# Shaping a nanobody to a YopX domain protein

The target was a bacterial YopX domain-containing protein, possibly one domain of a larger chain. Its site spread across strands and loops, mixing aromatic side chains with acidic and amide groups.

Target sequence: MMIKDILGNYSIIGTNQNESDETYNGTLSLSLDEKNRIIAKWLINKSQEQFGVGFFKENILVINFNYVGDENNTYFGTVVYKCFTKDILEGFWSEEYGNPQFLGSENCFRIKDKKELPS

Starting nanobody: EVQVVESGGGLVQPGGSLRLSCAASGFSASDPPPDIAWYRQAPGNQHERVAIIFPNGRTYYPDSVKGRFTISRDNAKNTGYLQMNSLKSEDTAVYYCARTLRYFRRPVTKTYWGQGTQVTVSS

A model of the two together, with the target as the first chain:
């Protein structure tokens, strides 16, 4: 599977890095910058934007993500996806200060839409 | 049960100093480290946040206390601190510690408050 095969937009569902079974929903957009770095953009629960830069090797996508919270404080983490198909990514993640004994989960399902046009 | 307990309030003369402590217990090992903040409320006023410290150690203060108040945290002891220097009569208030858990990919927050500790600045 080539890097270009995983680009595009995905609906996501995941769980947080804790013992709770509560889920979150959102979208993930994957694109390339001019240096062919993977650029990730999430919108979580229609309100929280998260951003990341990543790389792809052997059907594994690794993204270093961040988001901005209260008083413009930036929070960092890492997500790893197994790319089963061009349409299905299965991932786990940890934030920088999270307890590493608990990982968040995130599954991504390609949105079959032509809305990948540059804006 | 999560408990948040403030201590260190009292009566002090103008120009004096106090150190407030915010001890917490009952959080799960899986909970993320909280944001820790101090708020104050004088009679007839709304709450004012006077300090916040994030898990990465970054801090923020409003102009009313900047340079006089210092927030810190000791994560191993689950304790936050507010050092208050150069106290003025207008700093007289009940001071509350607030600890906010943020669940990262879900924009849900949970804030736990202490009962408050009185600070009185009077000659």
């Amino acid at each position: 599977m080539m890097i270009k095969d995983i680009l595009g937009n995905y609906s996501i569902i995941g769980t947080n890095q804790n013992e709770s079974d509560e889920t979150y929903n959102g979208t993930l957009s994957l694109s390339l910058d001019e240096k062919n770095r993977i650029i990730a953009k999430w919108l979580i629960n229609k309100s929280q934007e998260q951003f990341g830069v990543g790389f792809f090797k052997e059907n594994i996508l690794v993204i270093n993500f961040n988001y901005v919270g209260d008083e413009n404080n930036t929070y960092f983490g890492t997500v790893v996806y197994k790319c089963f198909t061009k349409d299905i990514l299965e991932g786990f993640w940890s934030e920088e200060y999270g307890n590493p004994q608990f990982l968040g989960s995130e599954n991504c399902f390609r949105i079959k839409d032509k809305k990948e046009l540059p804006s | 049960e999560v408990q948040v307990v403030e201590s260190g309030g009292g009566l002090v003369q103008p120009g004096g100093s106090l150190r407030l402590s915010c001890a917490a217990s009952g959080f799960s090992a899986s909970d993320p480290p909280p944001d820790i903040a101090w708020y104050r409320q004088a009679p007839g006023n709304q709450h004012e946040r006077v300090a916040i410290i994030f898990p990465n150690g970054r801090t923020y203060y409003p102009d009313s206390v900047k340079g006089r108040f210092t927030i810190s945290r000791d994560n191993a002891k689950n304790t936050g601190y507010l050092q208050m220097n150069s106290l003025k009569s207008e700093d007289t208030a009940v001071y509350y510690c607030a600890r906010t858990l943020r669940y990262f990919r879900r924009p849900v927050t949970k804030t736990y408050w202490g009962q408050g500790t009185q600070v009185t600045v009077s000659s």

All structures and binding outcomes here were predicted, not measured. Numbering runs sequentially along each chain rather than by an antibody scheme. Each mutant was built from, and compared with, the best nanobody so far, called the incumbent.

## A to L at position 29, N to W at position 56

Both edits added bulk. The backbone of A29 in CDR1 had hydrogen-bonded to target N99, while N56 in CDR2 bonded to target N73 and lay against Y97. By the model, the mutant was far less likely to bind. It had no reliable placement, so crowding was only a possible cause.

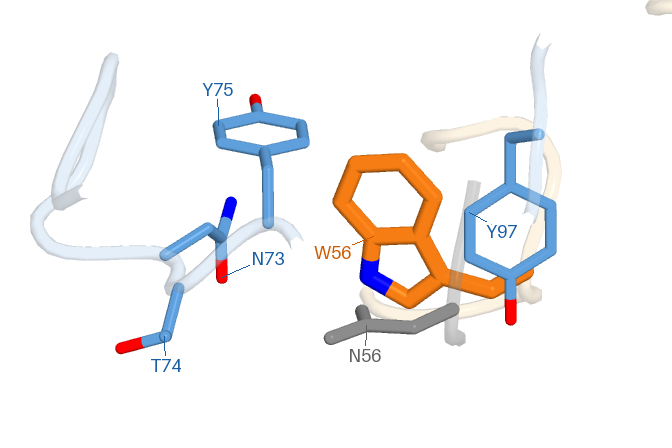
N to W at position 56 near target N73 and Y97, with the old side chain gray, the new one orange and target residues blue. Here and below, any dashes link polar atoms that lie close in one sampled model; the text follows the consensus of the predictions, so the two can differ.

## F to S at position 54, R to Y at position 58, R to K at position 106

In CDR2, F54 had covered target D70, E71 and N73, and R58 bonded to the E71 backbone. R106 in CDR3 formed a salt bridge with target E22. Predicted binding became much less likely, and no dependable structure emerged to explain why.

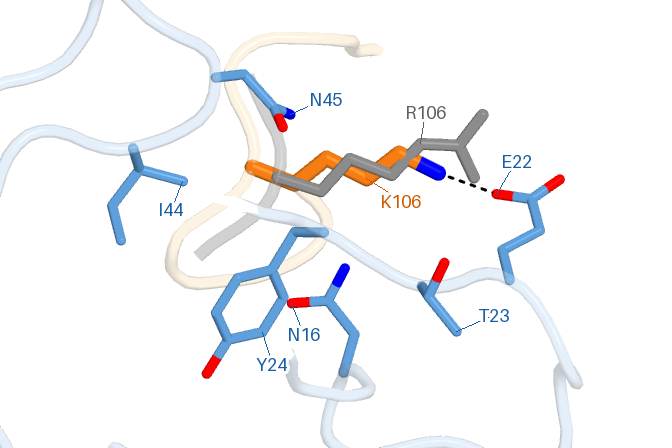
R to K at position 106, near target E22 and Y24.

## N to Y at position 56, R to M at position 105

Binder N56 had touched target N73 and Y97. R105 in CDR3 sat among target Y24, W42, F65 and W93, bonding to Q50 and pairing with E106. The model judged this mutant far less likely to bind. Its position was uncertain, but methionine's lack of charge plausibly contributed.

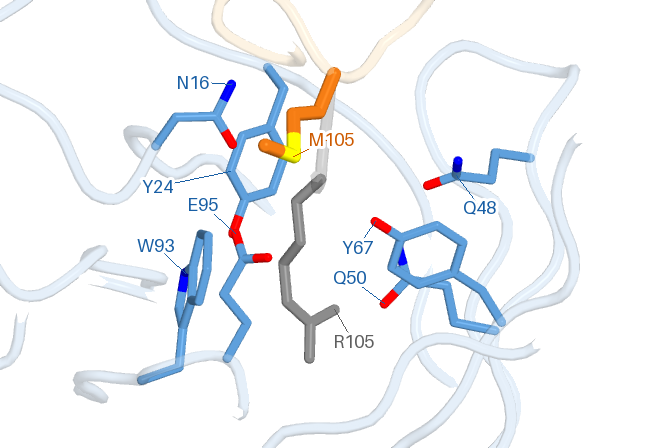
R to M at position 105, laid onto the earlier design's pose near target Y24, Q50 and W93.

## F to W at position 54, R to Y at position 105

Large rings replaced binder F54, beside target D70 and E71, and binder R105, the partner of target E106. Binding was again much less likely in the model. No trustworthy complex resulted, though tyrosine, like methionine, could not have supplied the salt bridge.

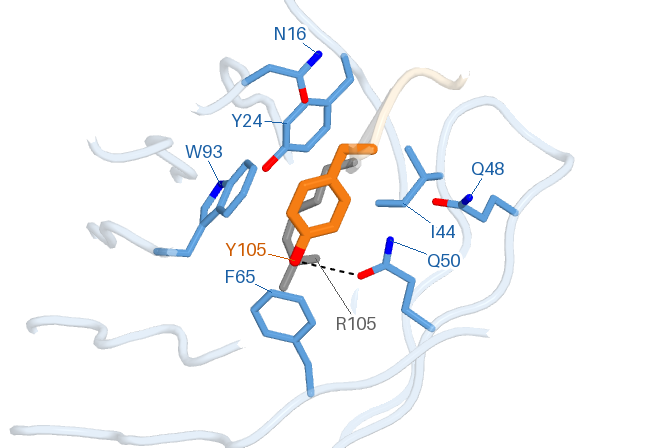
R to Y at position 105, near target Y24, F65 and W93.

## P to I at position 55, F to L at position 104

P55 in CDR2 had rested on target Y97, and F104 in CDR3 on target Y67, Y75 and E95. This mutant was far more likely to bind, by the model, and became the incumbent.

I55 kept the Y97 contact. L104 lay against target Q17, W93 and E95, its backbone bonding to N16. Binder D31, Y60 and R102 gained hydrogen bonds to the target, while P33 and D35 lost contacts. The smaller leucine may have let the loops reseat, although neither edit was tested alone.

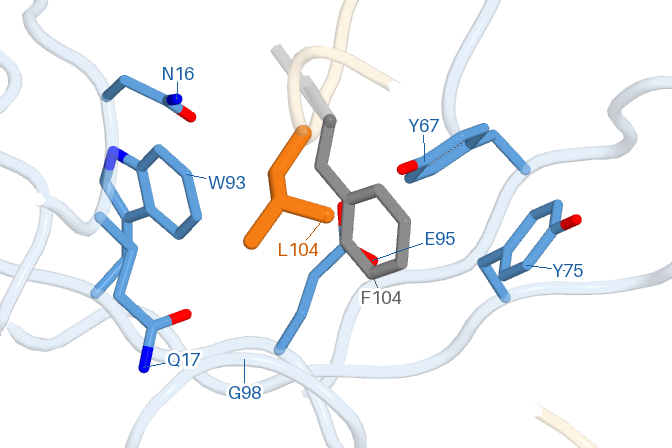
F to L at position 104, among target Q17, Y67, W93 and E95.

## N to T at position 56, R to E at position 106

Binder N56 still met target N73 and Y97, while R106 now touched target N16, T23, Y24 and Q48. The modelled chance of binding stayed about the same, and the incumbent stood. T56 kept its predecessor's partners and added target Y75, and E106 retained N16 and Y24, suggesting that positive charge was dispensable there.

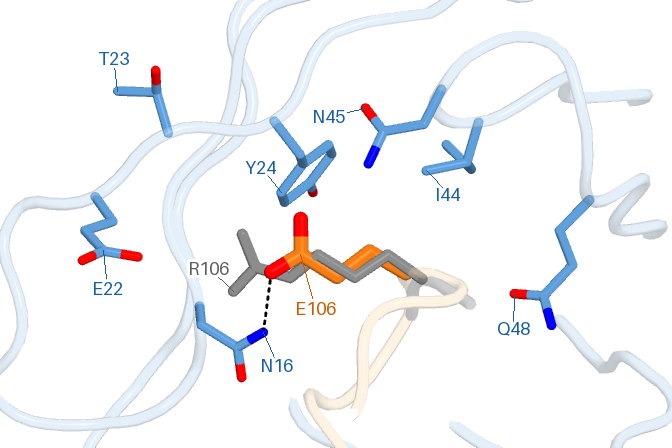
R to E at position 106, near target N16 and Y24.

## F to Y at position 54, N to T at position 56, T to K at position 109

Binder F54 had lain over target D70, E71 and N73, and N56 against N73 and Y97. T109 in CDR3 had no steady partner. The model found the mutant more likely to bind, and all three edits were carried forward.

Y54 added a hydrogen bond to target E71, T56 reached Y75, and K109 formed a salt bridge with D70. Since T56 had already appeared in a neutral mutant, the gain may have come from better matching this acidic pair.

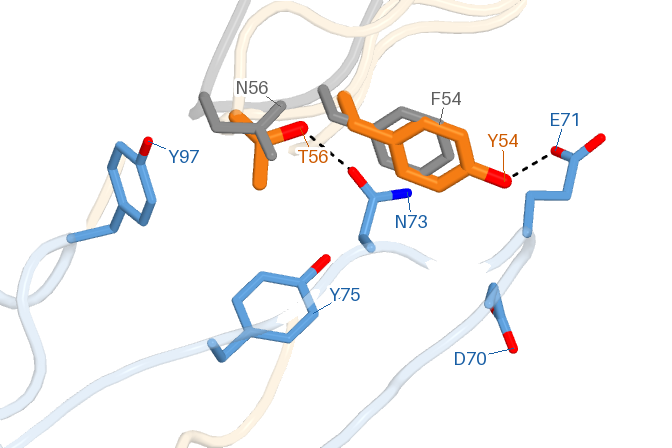
F to Y at position 54 and N to T at position 56, near target D70, E71 and N73.

## I to F at position 55, R to I at position 58

In CDR2, I55 had contacted target Y97, and R58 now bonded to the backbone of target N72. The prediction was that binding was far less likely. F55 reached both Y75 and Y97, but I58 only grazed target N73, and binder Y54 and T56 lost their hold on that residue. The edits probably unseated the loop.

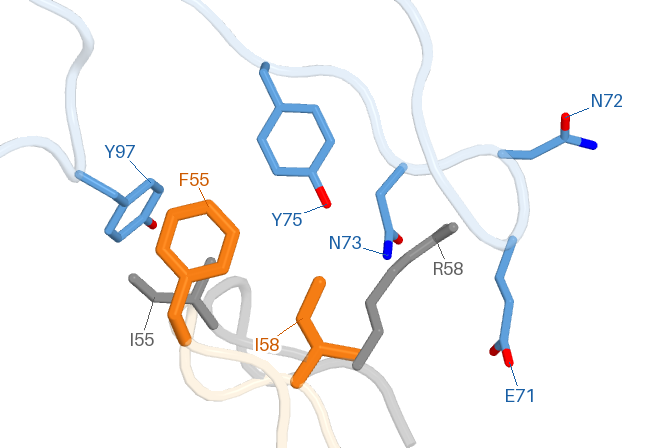
I to F at position 55 and R to I at position 58, near target N72, N73 and Y97.

## Y to R at position 60, R to K at position 106

Y60 in CDR2 had leaned on target E71 and bonded to its backbone, while binder R106 met target N16 and Y24. The mutant was much less likely to bind, according to the model. K106 paired with target E22 but lost N16, and R60 scarcely reached E71. Opposite charge apparently could not replace a well-seated ring.

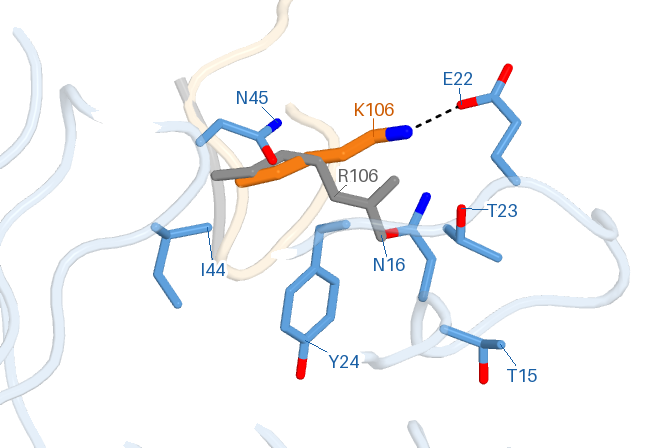
R to K at position 106, near target N16, E22 and Y24.

## P to Y at position 32, Y to H at position 60, V to Y at position 108

P32 in CDR1 and V108 in CDR3 had merely brushed target Y97 and N45, respectively, whereas Y60 held target E71. Computed binding became far less likely. Y32 settled on target Y97 and G98, but binder T56 lost Y97, and Y108 found no steady partner. H60 lacked the bond to the E71 backbone, one possible cost.

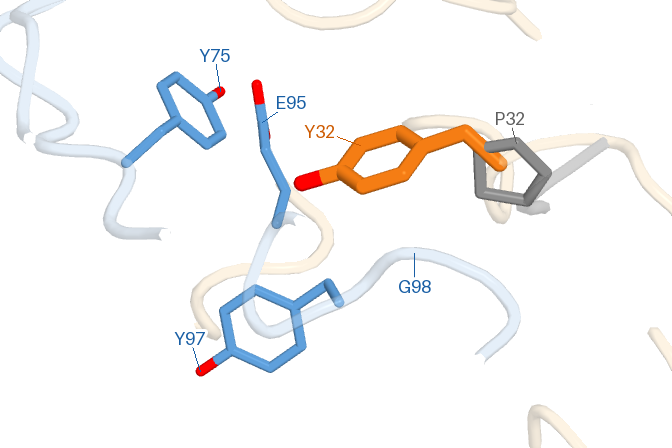
P to Y at position 32, near target Y97 and G98.

## Y to I at position 103, R to E at position 106

In CDR3, Y103 had bonded to target E22, and R106 touched target N16 and Y24. By the model, the mutant was about as likely to bind as the incumbent, which remained. I103 gave up E22, while E106 kept both partners and added a bond to target N45. Either the E22 contact mattered little or the changes offset each other.

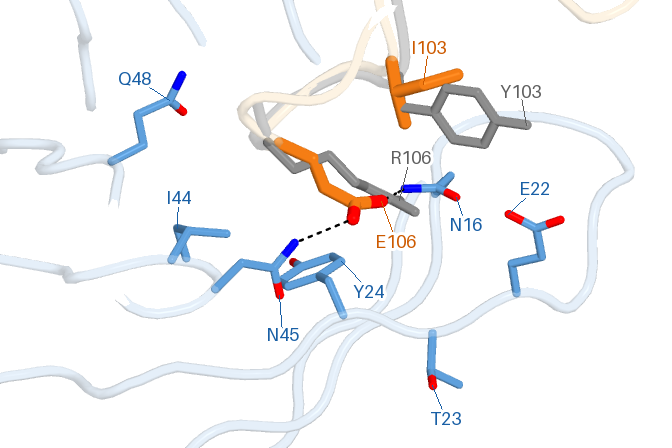
Y to I at position 103 and R to E at position 106, near target N16, E22 and N45.

## S to P at position 30, R to K at position 105

S30 in CDR1 had bonded to the backbone of target E19. Binder R105 bonded to target Q50, Y67 and E95 and paired with E106. The model made binding far less likely. P30 and K105 stayed in contact, and lysine kept the salt bridge, but those hydrogen bonds vanished. Packing and charge alone seemed insufficient.

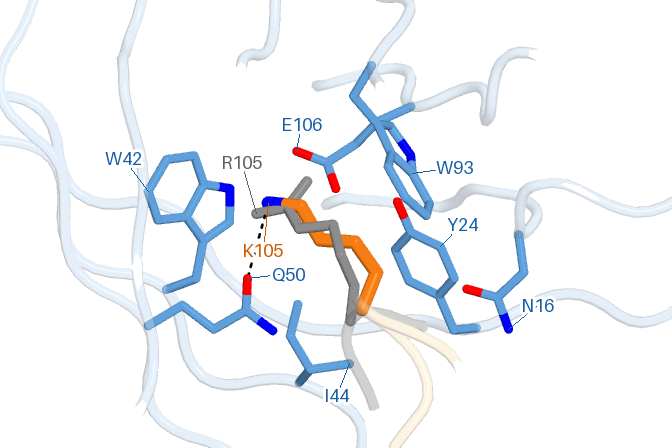
R to K at position 105, near target Q50, W93 and E106.

## R to W at position 102, L to S at position 104, P to L at position 107

In CDR3, R102 had bonded to target Y67, rested on Y75 and paired with E95. L104 touched target Q17, W93 and E95, and P107 touched Q48. This mutant was predicted to be much less likely to bind. L107 gained target I44 and N45, but W102 only skimmed D70 and S104 left W93. Losing the central contacts probably outweighed the additions.

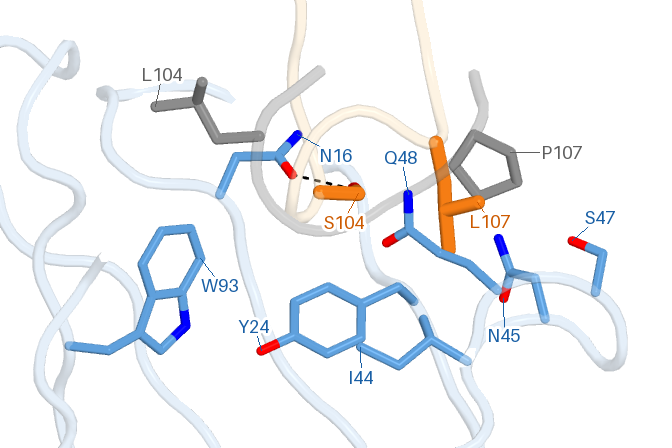
L to S at position 104 and P to L at position 107, near target N16, I44 and W93.

## S to D at position 28, R to G at position 102, L to Q at position 104

S28 in CDR1 had lightly touched target E19, while binder R102 and L104 engaged target Y67, W93 and E95 between them. Binding was less likely, by the model. D28 put like charge near E19, G102 had no steady contact, and Q104 contacted target N16. New packing by binder Y103 against target Y67 and Y75 may have softened the loss.

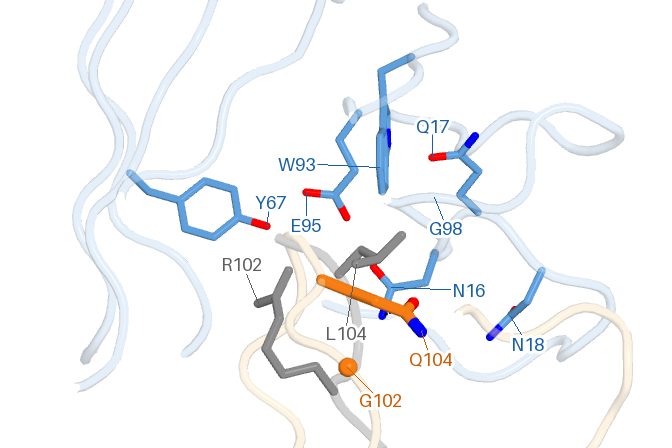
R to G at position 102 and L to Q at position 104, near target N16, Y67 and E95.

## Y to V at position 60, R to P at position 102, R to E at position 106

Binder Y60 had held target E71, R102 had paired with E95, and R106 had bonded to N16. The model rated the mutant far less likely to bind. V60 and P102 largely lost contact, while E106 kept N16 but sat near the like charge of target E22. Glutamate had been tolerated here before, so the other edits were likelier causes.

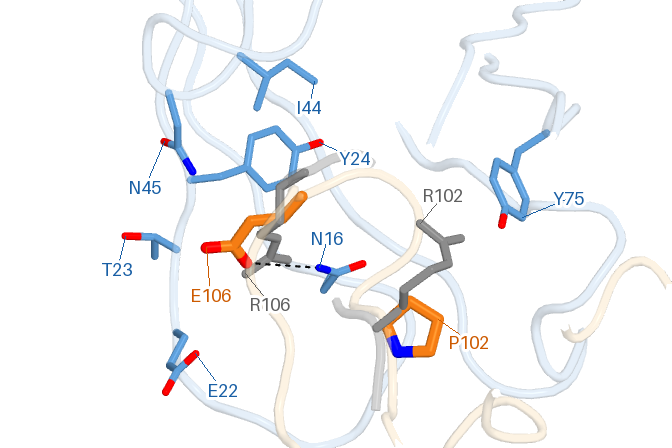
R to P at position 102 and R to E at position 106, near target N16, E22 and Y75.

## The final design and what the predictions favored

The best design combined I55 and L104 with Y54, T56 and K109. By the model, it was far more likely to bind than the starting nanobody, and its interface was confidently predicted.

Final sequence: EVQVVESGGGLVQPGGSLRLSCAASGFSASDPPPDIAWYRQAPGNQHERVAIIYITGRTYYPDSVKGRFTISRDNAKNTGYLQMNSLKSEDTAVYYCARTLRYLRRPVKKTYWGQGTQVTVSS

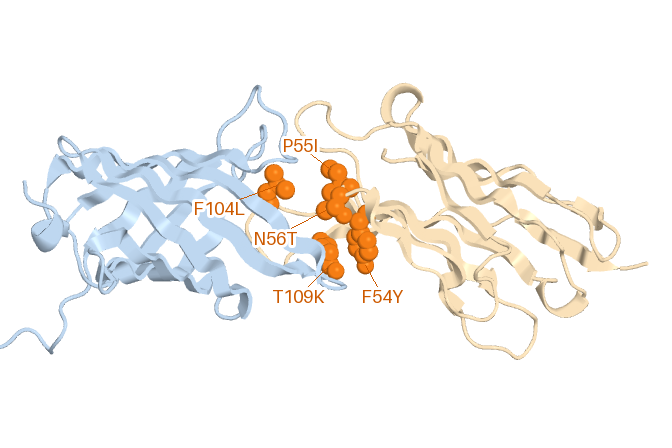
The final complex, with the target pale blue, the binder pale orange and side chains changed from the start as orange spheres.

Because edits always came in groups, preferences at single positions remained inferences. In CDR3, the predictions favored arginine at 102 and 105, combining packing, hydrogen bonds and charge among the target's rings and acids. They also favored leucine at 104 against target W93 and lysine at 109 beside D70. In CDR2, they favored tyrosines at 54 and 60 on target E71, isoleucine at 55 on Y97, a small polar residue at 56 and arginine at 58.

Binder positions 103 and 106 appeared more forgiving. The predictions argued against large rings at 55 or 56, polar residues at 104, and trading established hydrogen bonds for bulk or charge alone.